A minibinder for a MaoC dehydratase-like protein

The target is a MaoC dehydratase-like protein from Pseudomonadota, represented by a sequence that may be one domain of it. Its site consists of β-strands and adjoining loops. The 93-residue binder pairs a strand with an edge of the target's sheet and lays its first and third helices against the neighboring surface.

Target sequence: MFVDPAPGPVLANFGLENLRFIKSVKLGESIKVALAAKAKSLRSPKMGEVRWAVSVTNQDNELVAAYDLLTMNAA

Starting binder: HNIDNIEVEVTREQKGMSDKRHILLAIGKAILKLFFELVKSKKARKEAEEEYKKLEKKAEKLEKKGVEFTEKRVSKLLNNFMKRLAEIAAKHQ

A model of the two together, with the target as the first chain:
Amino acid sequence: MFVDPAPGPVLANFGLENLRFIKSVKLGESIKVALAAKAKSLRSPKMGEVRWAVSVTNQDNELVAAYDLLTMNAA
Amino acid sequence: HNIDNIEVEVTREQKGMSDKRHILLAIGKAILKLFFELVKSKKARKEAEEEYKKLEKKAEKLEKKGVEFTEKRVSKLLNNFMKRLAEIAAKHQ
Repeated sequence: MFVDPAPGPVLANFGLENLRFIKSVKLGESIKVALAAKAKSLRSPKMGEVRWAVSVTNQDNELVAAYDLLTMNAA
Repeated sequence: HNIDNIEVEVTREQKGMSDKRHILLAIGKAILKLFFELVKSKKARKEAEEEYKKLEKKAEKLEKKGVEFTEKRVSKLLNNFMKRLAEIAAKHQ
């Protein structure tokens, strides 16, 4: 997995950690899964890792589940 | 490149689907959407959609068998799904 010749992310790996169920979801409720990057690091000169904070919220913005997502991209 | 926000919204409408299966499938859709932002090949995207459908079918089958969707079970299902997506991305480099 290497940086350029073509710009843009190249996915090399995924990982999910620390999944927690916090609150139930009732019939008729909507949930939203939102990912926000919280950390980026280099694993090698040409490979980056992004840690995403992931929240699952209901229509009242109450947390129903949460987890971390790790992605590996060409740097 | 500005993929620092992915959002998926779904409504729980089926009485036969537990809230945990609903959460699993919503998370799966968010992962699929992230895959689409990172991998542009139409063929890879179609294969990833097929993997999502397999996840849906597996989750339905497990729930019909009475399998509980614990945090550990859901994490394993999602990580297996993600492993297959990474394999698809590598194949279509």

All structures and outcomes here are computational predictions rather than measurements, and only experiment could confirm them. Each trial makes replacements in the parent sequence, the best binder so far, which stays the same unless a trial improves on it. Residues belong to the binder unless marked as the target's.

When Glu13 to Val is modeled, the stability of the complex is essentially unaffected. Both side chains only graze target Leu27 from a loop, so exchanging a charge for a small hydrophobic group probably matters little here.

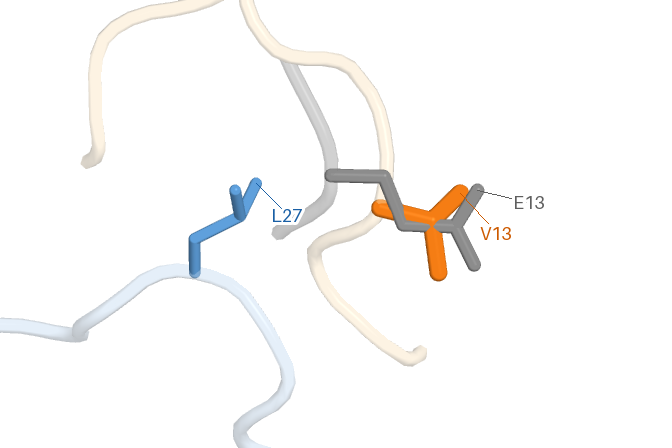
Glu13 to Val near target Leu27, with the old side chain gray, the new one orange and target residues blue. Each close-up shows one of several predicted models, with close polar atoms joined by dashes; only those that persist from model to model count as bonds in the text.

Predicted affinity following Lys15 to Glu, with the parent sequence as reference, is maintained. Either loop residue rests against target Leu27, suggesting that the contact uses the carbon portion of the side chain, whatever its charge.

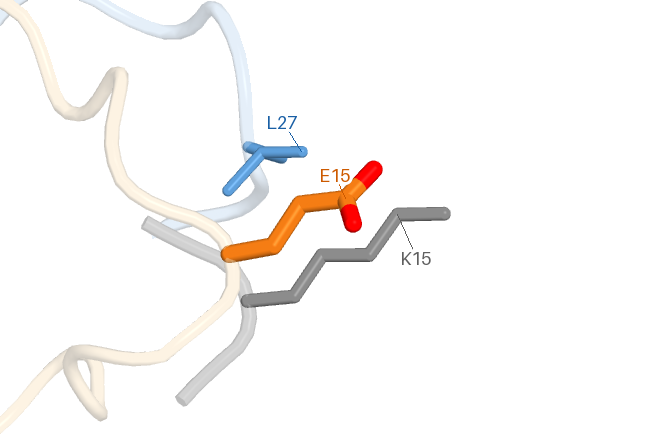
Lys15 to Glu beside target Leu27.

Judged against the parent sequence, His22 to Phe confers improved predicted binding. In the first helix, histidine meets target Ile31, whereas phenylalanine also reaches target Val25, and neighboring Ile23 gains target Val64. A nonpolar ring plausibly suits these aliphatic residues better than a polar imidazole. This design becomes the parent sequence.

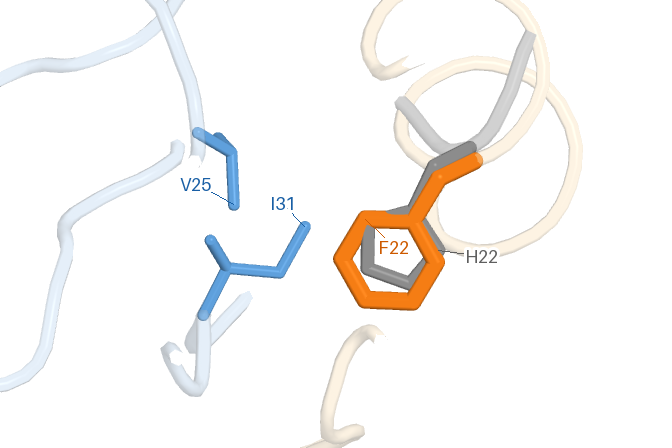
His22 to Phe with target Val25 and Ile31.

When Asp4 to Asn is modeled, the complex is about as stable as before. This loop residue keeps its backbone hydrogen bond to target Ala37 and adds a bond to target Lys40, without evident benefit.

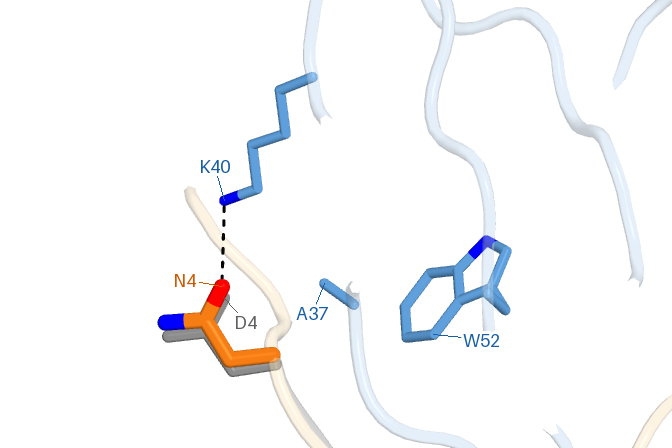
Asp4 to Asn near target Ala37 and Lys40.

Following Lys20 to Arg, Val74 to Ser, Met82 to Gln and Ala86 to Gly together, predicted affinity increases. In the third helix, Met82 lies against target Phe14, Leu16 and Leu69. Gln82 keeps target Phe14, meets target Asn13, and hydrogen-bonds to target Tyr67 and the backbone of target Gly15. Arg20 and Ser74 retain target Phe21, although Ser74 gives up target Leu19, and position 86 remains peripheral. The amide's bonds may help, but no replacement is tested alone. All four enter the parent sequence.

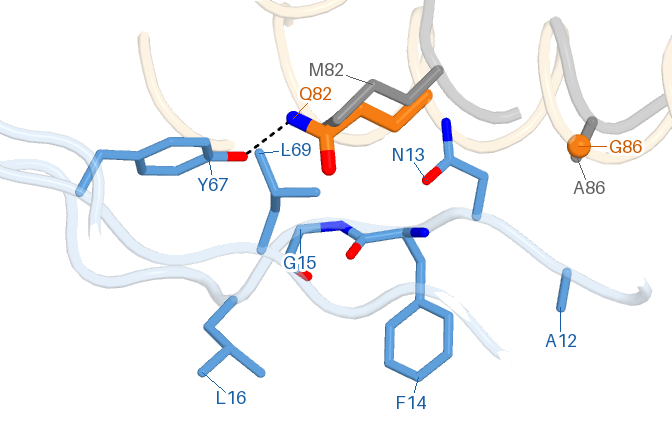
Met82 to Gln and Ala86 to Gly near target Asn13, Phe14, Gly15 and Tyr67.

Against this parent sequence, Asp4 to Ser confers no clear change in predicted binding. The backbone bond to target Ala37 disappears and serine merely brushes target Val3, so that bond appears dispensable.

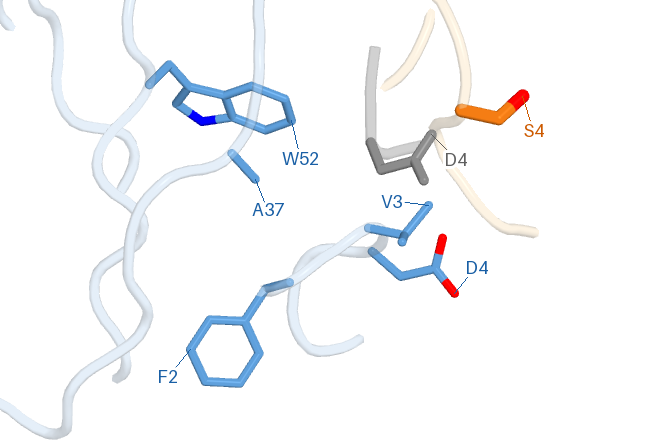
Asp4 to Ser near target Val3 and Ala37.

When Asn2 to Val, Thr11 to His, Arg12 to Glu and Leu78 to Asn are modeled, the complex is destabilized. The binder shifts: strand position 11 moves from target Gly28 and Ser30 to target Lys32, and the backbone bonding of position 12 moves from target Gly28 and Glu29 to target Ile31. Ile6 loses its pairing with target Leu35, Asn78 scarcely reaches target Tyr67, and position 2 stays free. Disturbed strand pairing may explain the loss, though the responsible replacement is unknown.

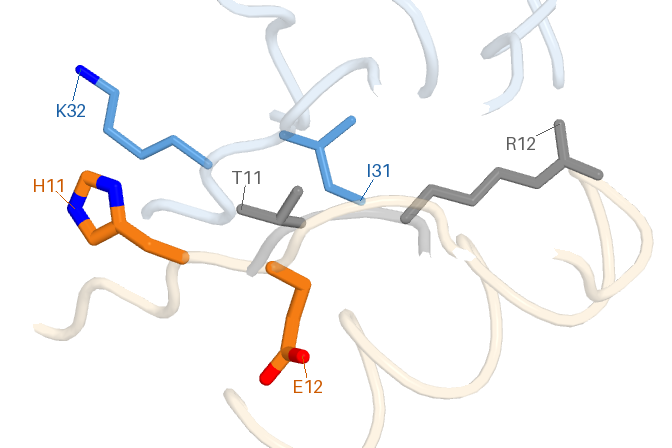
Arg12 to Glu and Thr11 to His with target Ile31 and Lys32, the old binder superimposed on the new pose.

Predicted affinity following Leu34 to Gln decreases. Leucine in the first helix nestles against target Leu35 and Trp52, while glutamine leaves both and only skims target Leu69. A polar amide is probably a poor partner for this hydrophobic patch.

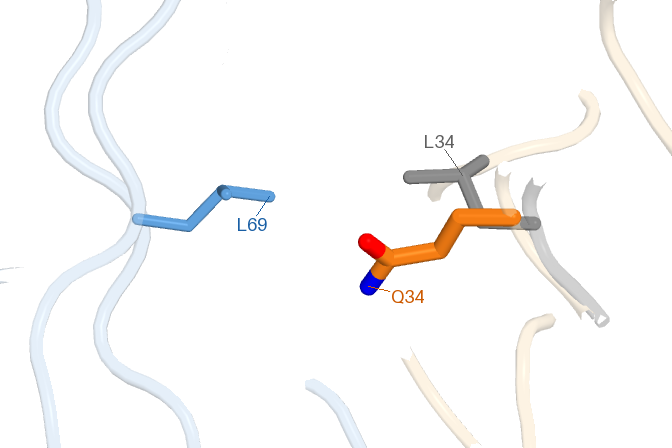
Leu34 to Gln near target Leu69, the old binder superimposed on the new pose.

Judged against the parent sequence, Arg12 to Ile confers diminished predicted binding. Isoleucine preserves the strand pairing and the contacts with target Val25 and Leu27, but lacks arginine's hydrogen bond to the backbone of target Val25. Phe22 also loses target Val25, and Ile23 loses target Val64, so the branched side chain may unsettle nearby packing.

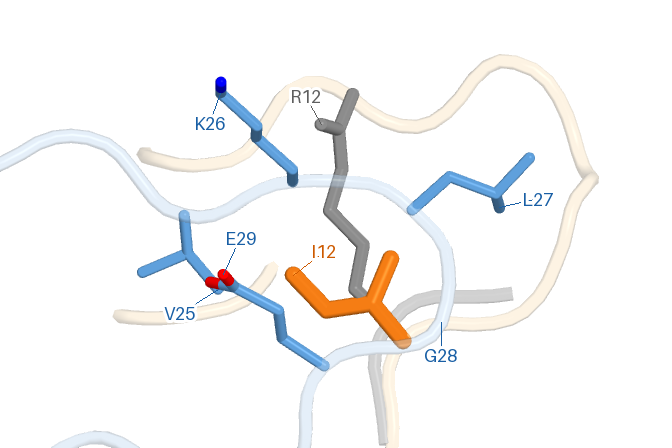
Arg12 to Ile beside target Val25, Leu27, Gly28 and Glu29.

When Ile31 to Val is modeled, stability is little changed. The shorter side chain in the first helix trades target Leu69 for target Phe14, and Ile27 trades target Val54 for target Tyr67. One set of hydrophobic contacts apparently substitutes for another.

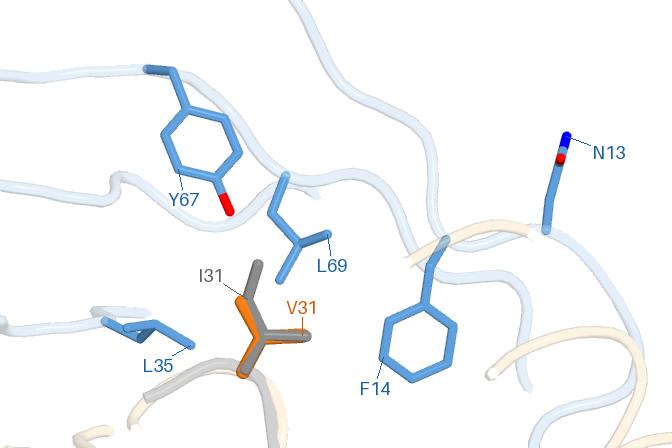
Ile31 to Val near target Phe14 and Leu69.

Predicted affinity following Asn79 to Met is maintained. Asparagine in the third helix touches target Gly15 and hydrogen-bonds to target Tyr67. Methionine forfeits that bond but extends along target Gly15, Leu16 and Glu17, which may compensate.

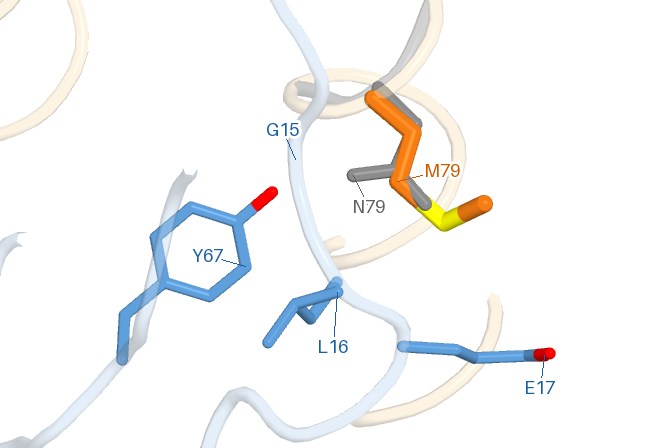
Asn79 to Met with target Gly15, Leu16, Glu17 and Tyr67.

Relative to the parent sequence, Asp4 to Asn, Arg12 to Ala, Gln14 to Lys and Asp19 to Ser leave predicted binding about level. Ala12 keeps only the strand pairing, while Ser19 preserves aspartate's contacts with target Ser24 and Val25, including the bond to the latter's backbone. Asn4 again bonds to target Lys40, and position 14 stays marginal. Arginine is thus dispensable in this combination, so its lost bond may not by itself explain the isoleucine result.

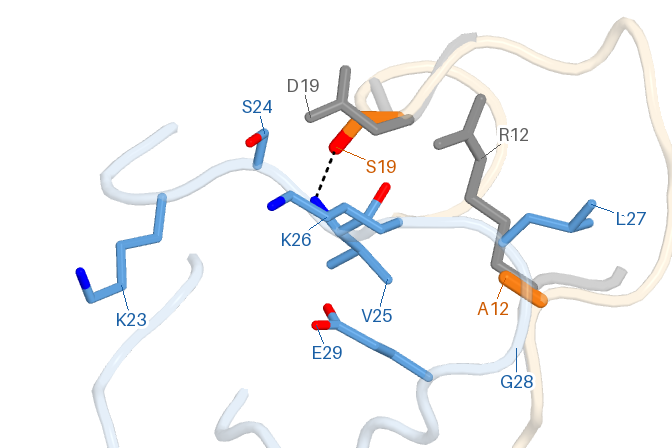
Arg12 to Ala and Asp19 to Ser along target Ser24 through Glu29.

When Asp19 to Gly, Arg20 to Lys, Asn79 to Gln and Gln82 to Ile are modeled, the complex is destabilized. Gly19 loses the bond to target Val25. Ile82 touches target Leu16 but cannot reproduce glutamine's bonds, and Gln79 bonds to the backbone of target Leu16 instead of target Tyr67. Lys20 keeps target Phe21. The net loss of polar contacts is a plausible cause, though it cannot be assigned to one position.

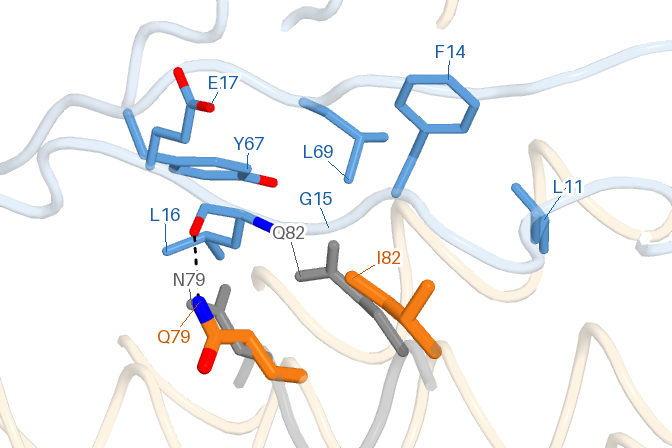
Gln82 to Ile and Asn79 to Gln near target Gly15, Leu16 and Tyr67.

Following Phe22 to Leu, Ile27 to Leu, Phe69 to Asp and Lys76 to Gly, predicted affinity decreases. Leu22 holds target Ile31 but not target Val25, and Leu27 exchanges target Val54 for target Leu19 and Tyr67. Positions 69 and 76 have little contact before or after. The missing ring may contribute, as may glycine's tendency to weaken a helix.

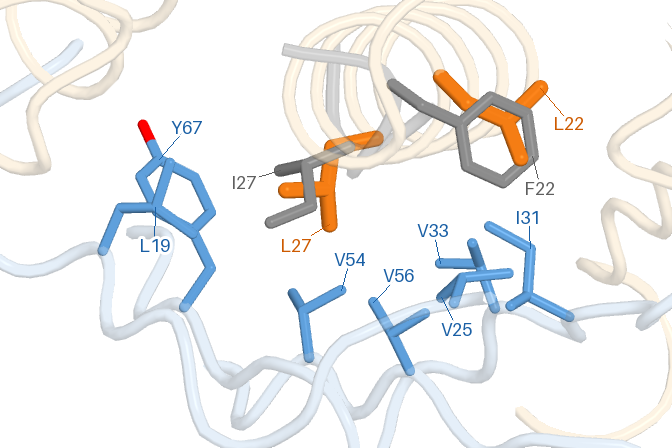
Ile27 to Leu and Phe22 to Leu among target Leu19, Val25, Ile31, Val54 and Tyr67.

Judged against the parent sequence, Leu78 to Glu confers weaker predicted binding. Both residues lie against target Tyr67 from the third helix, so the contacts alone do not explain the result. Partly burying a carboxylate in place of a hydrocarbon may be costly.

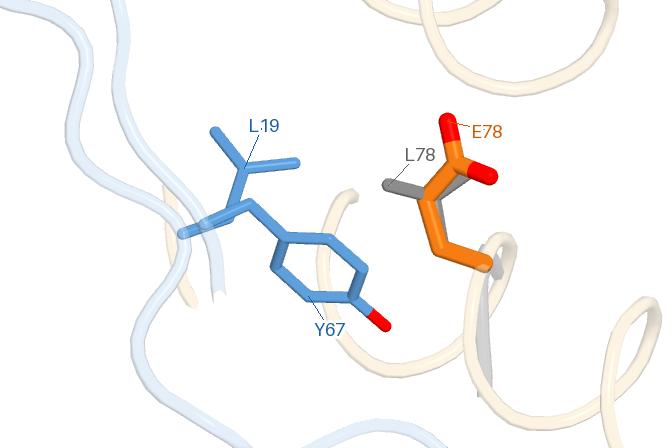
Leu78 to Glu beside target Leu19 and Tyr67.

When Ile23 to Val, Glu71 to Thr, Ser75 to Gly and Leu78 to Lys are modeled, the complex loses stability. Val23 keeps target Phe21 but exchanges target Val25 and Val64 for target Val56. Thr71 and Gly75 lose the bonds their predecessors make to the backbone of target Phe21 and Leu19, respectively, and Lys78 puts a charge beside target Tyr67. Any of these could contribute.

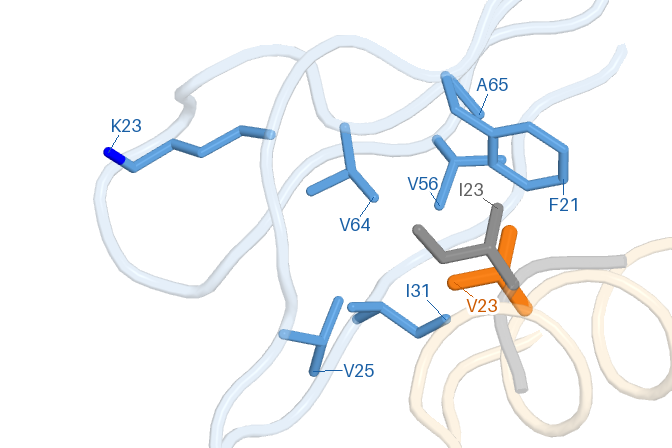
Ile23 to Val among target Phe21, Val25, Val56 and Val64.

Following Asn2 to Tyr, Val8 to Phe, Arg20 to Phe and Ile27 to Met, predicted affinity falls. Phe8 adds side-chain contact with target Val33, Phe20 retains target Phe21, and Tyr2 remains peripheral. Met27 leaves target Val54 and reaches target Leu19, Ala65 and Tyr67. Meanwhile Ala30 loses target Val33 and Ser75 loses its bond to target Leu19, hinting that the added bulk displaces existing contacts.

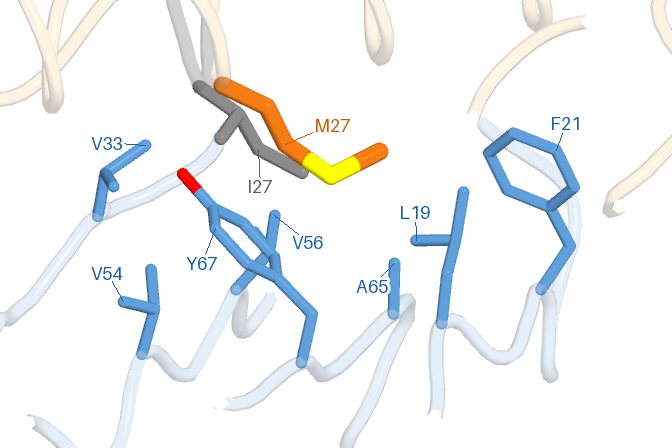
Ile27 to Met among target Leu19, Val54, Val56, Ala65 and Tyr67.

Against the parent sequence, Phe22 to Leu, Leu34 to Tyr, Glu71 to Asp and Gln93 to Lys confer greatly diminished predicted binding. Tyr34 leaves target Leu35 and Trp52 for target Thr71, and Leu22 again misses target Val25. The shorter Asp71 keeps target Leu19 but loses target Arg20 and Phe21, and Lys93 releases target Pro9. The large drop may reflect several regions loosening at once.

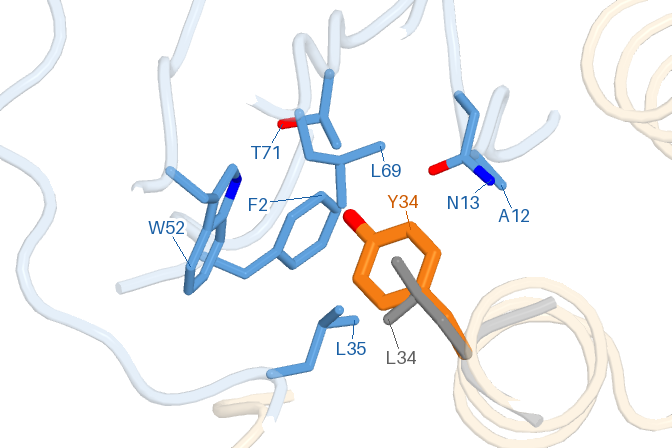
Leu34 to Tyr near target Leu35, Trp52 and Thr71.

The best design overall carries His22 to Phe, Lys20 to Arg, Val74 to Ser, Met82 to Gln and Ala86 to Gly. It is predicted to bind far better than the starting binder, with a confidently modeled interface.

Final binder: HNIDNIEVEVTREQKGMSDRRFILLAIGKAILKLFFELVKSKKARKEAEEEYKKLEKKAEKLEKKGVEFTEKRSSKLLNNFQKRLGEIAAKHQ

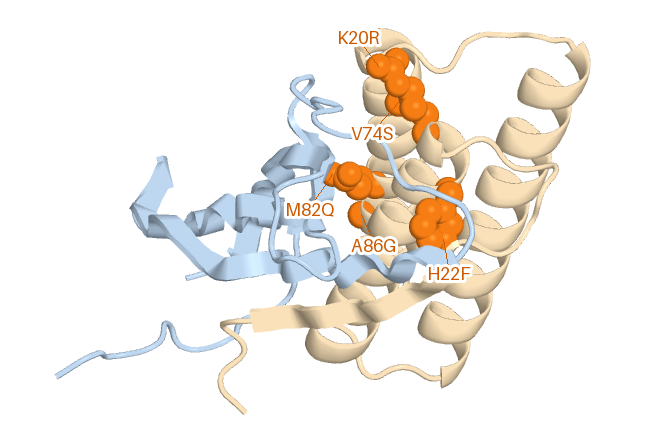
The final complex, with the target pale blue, the binder pale orange and side chains that differ from the start as orange spheres.

For this target, the predictions favor a strand whose positions 6, 8, 10 and 12 pair with the backbone from target Leu35 to Gly28, backed by hydrophobic side chains. Single replacements give the firmest support to an aromatic Phe22 over target Val25 and Ile31, Leu34 against target Leu35 and Trp52, and a nonpolar Leu78 beside target Tyr67. Ile23 and Ile27 extend this packing, and position 31 accepts isoleucine or valine.

Around this core, the predictions favor side chains that hydrogen-bond to the target's backbone: Asp or Ser at 19, Glu71, Ser75 and Gln82, although this evidence comes from combined replacements. Positions 4, 13, 15 and 79 tolerate the single replacements tried. The choices predicted to be unfavorable are glutamine at 34, glutamate at 78 and isoleucine at 12, and, less certainly, combinations that shift the strand, shorten the hydrogen-bonding side chains or crowd the core.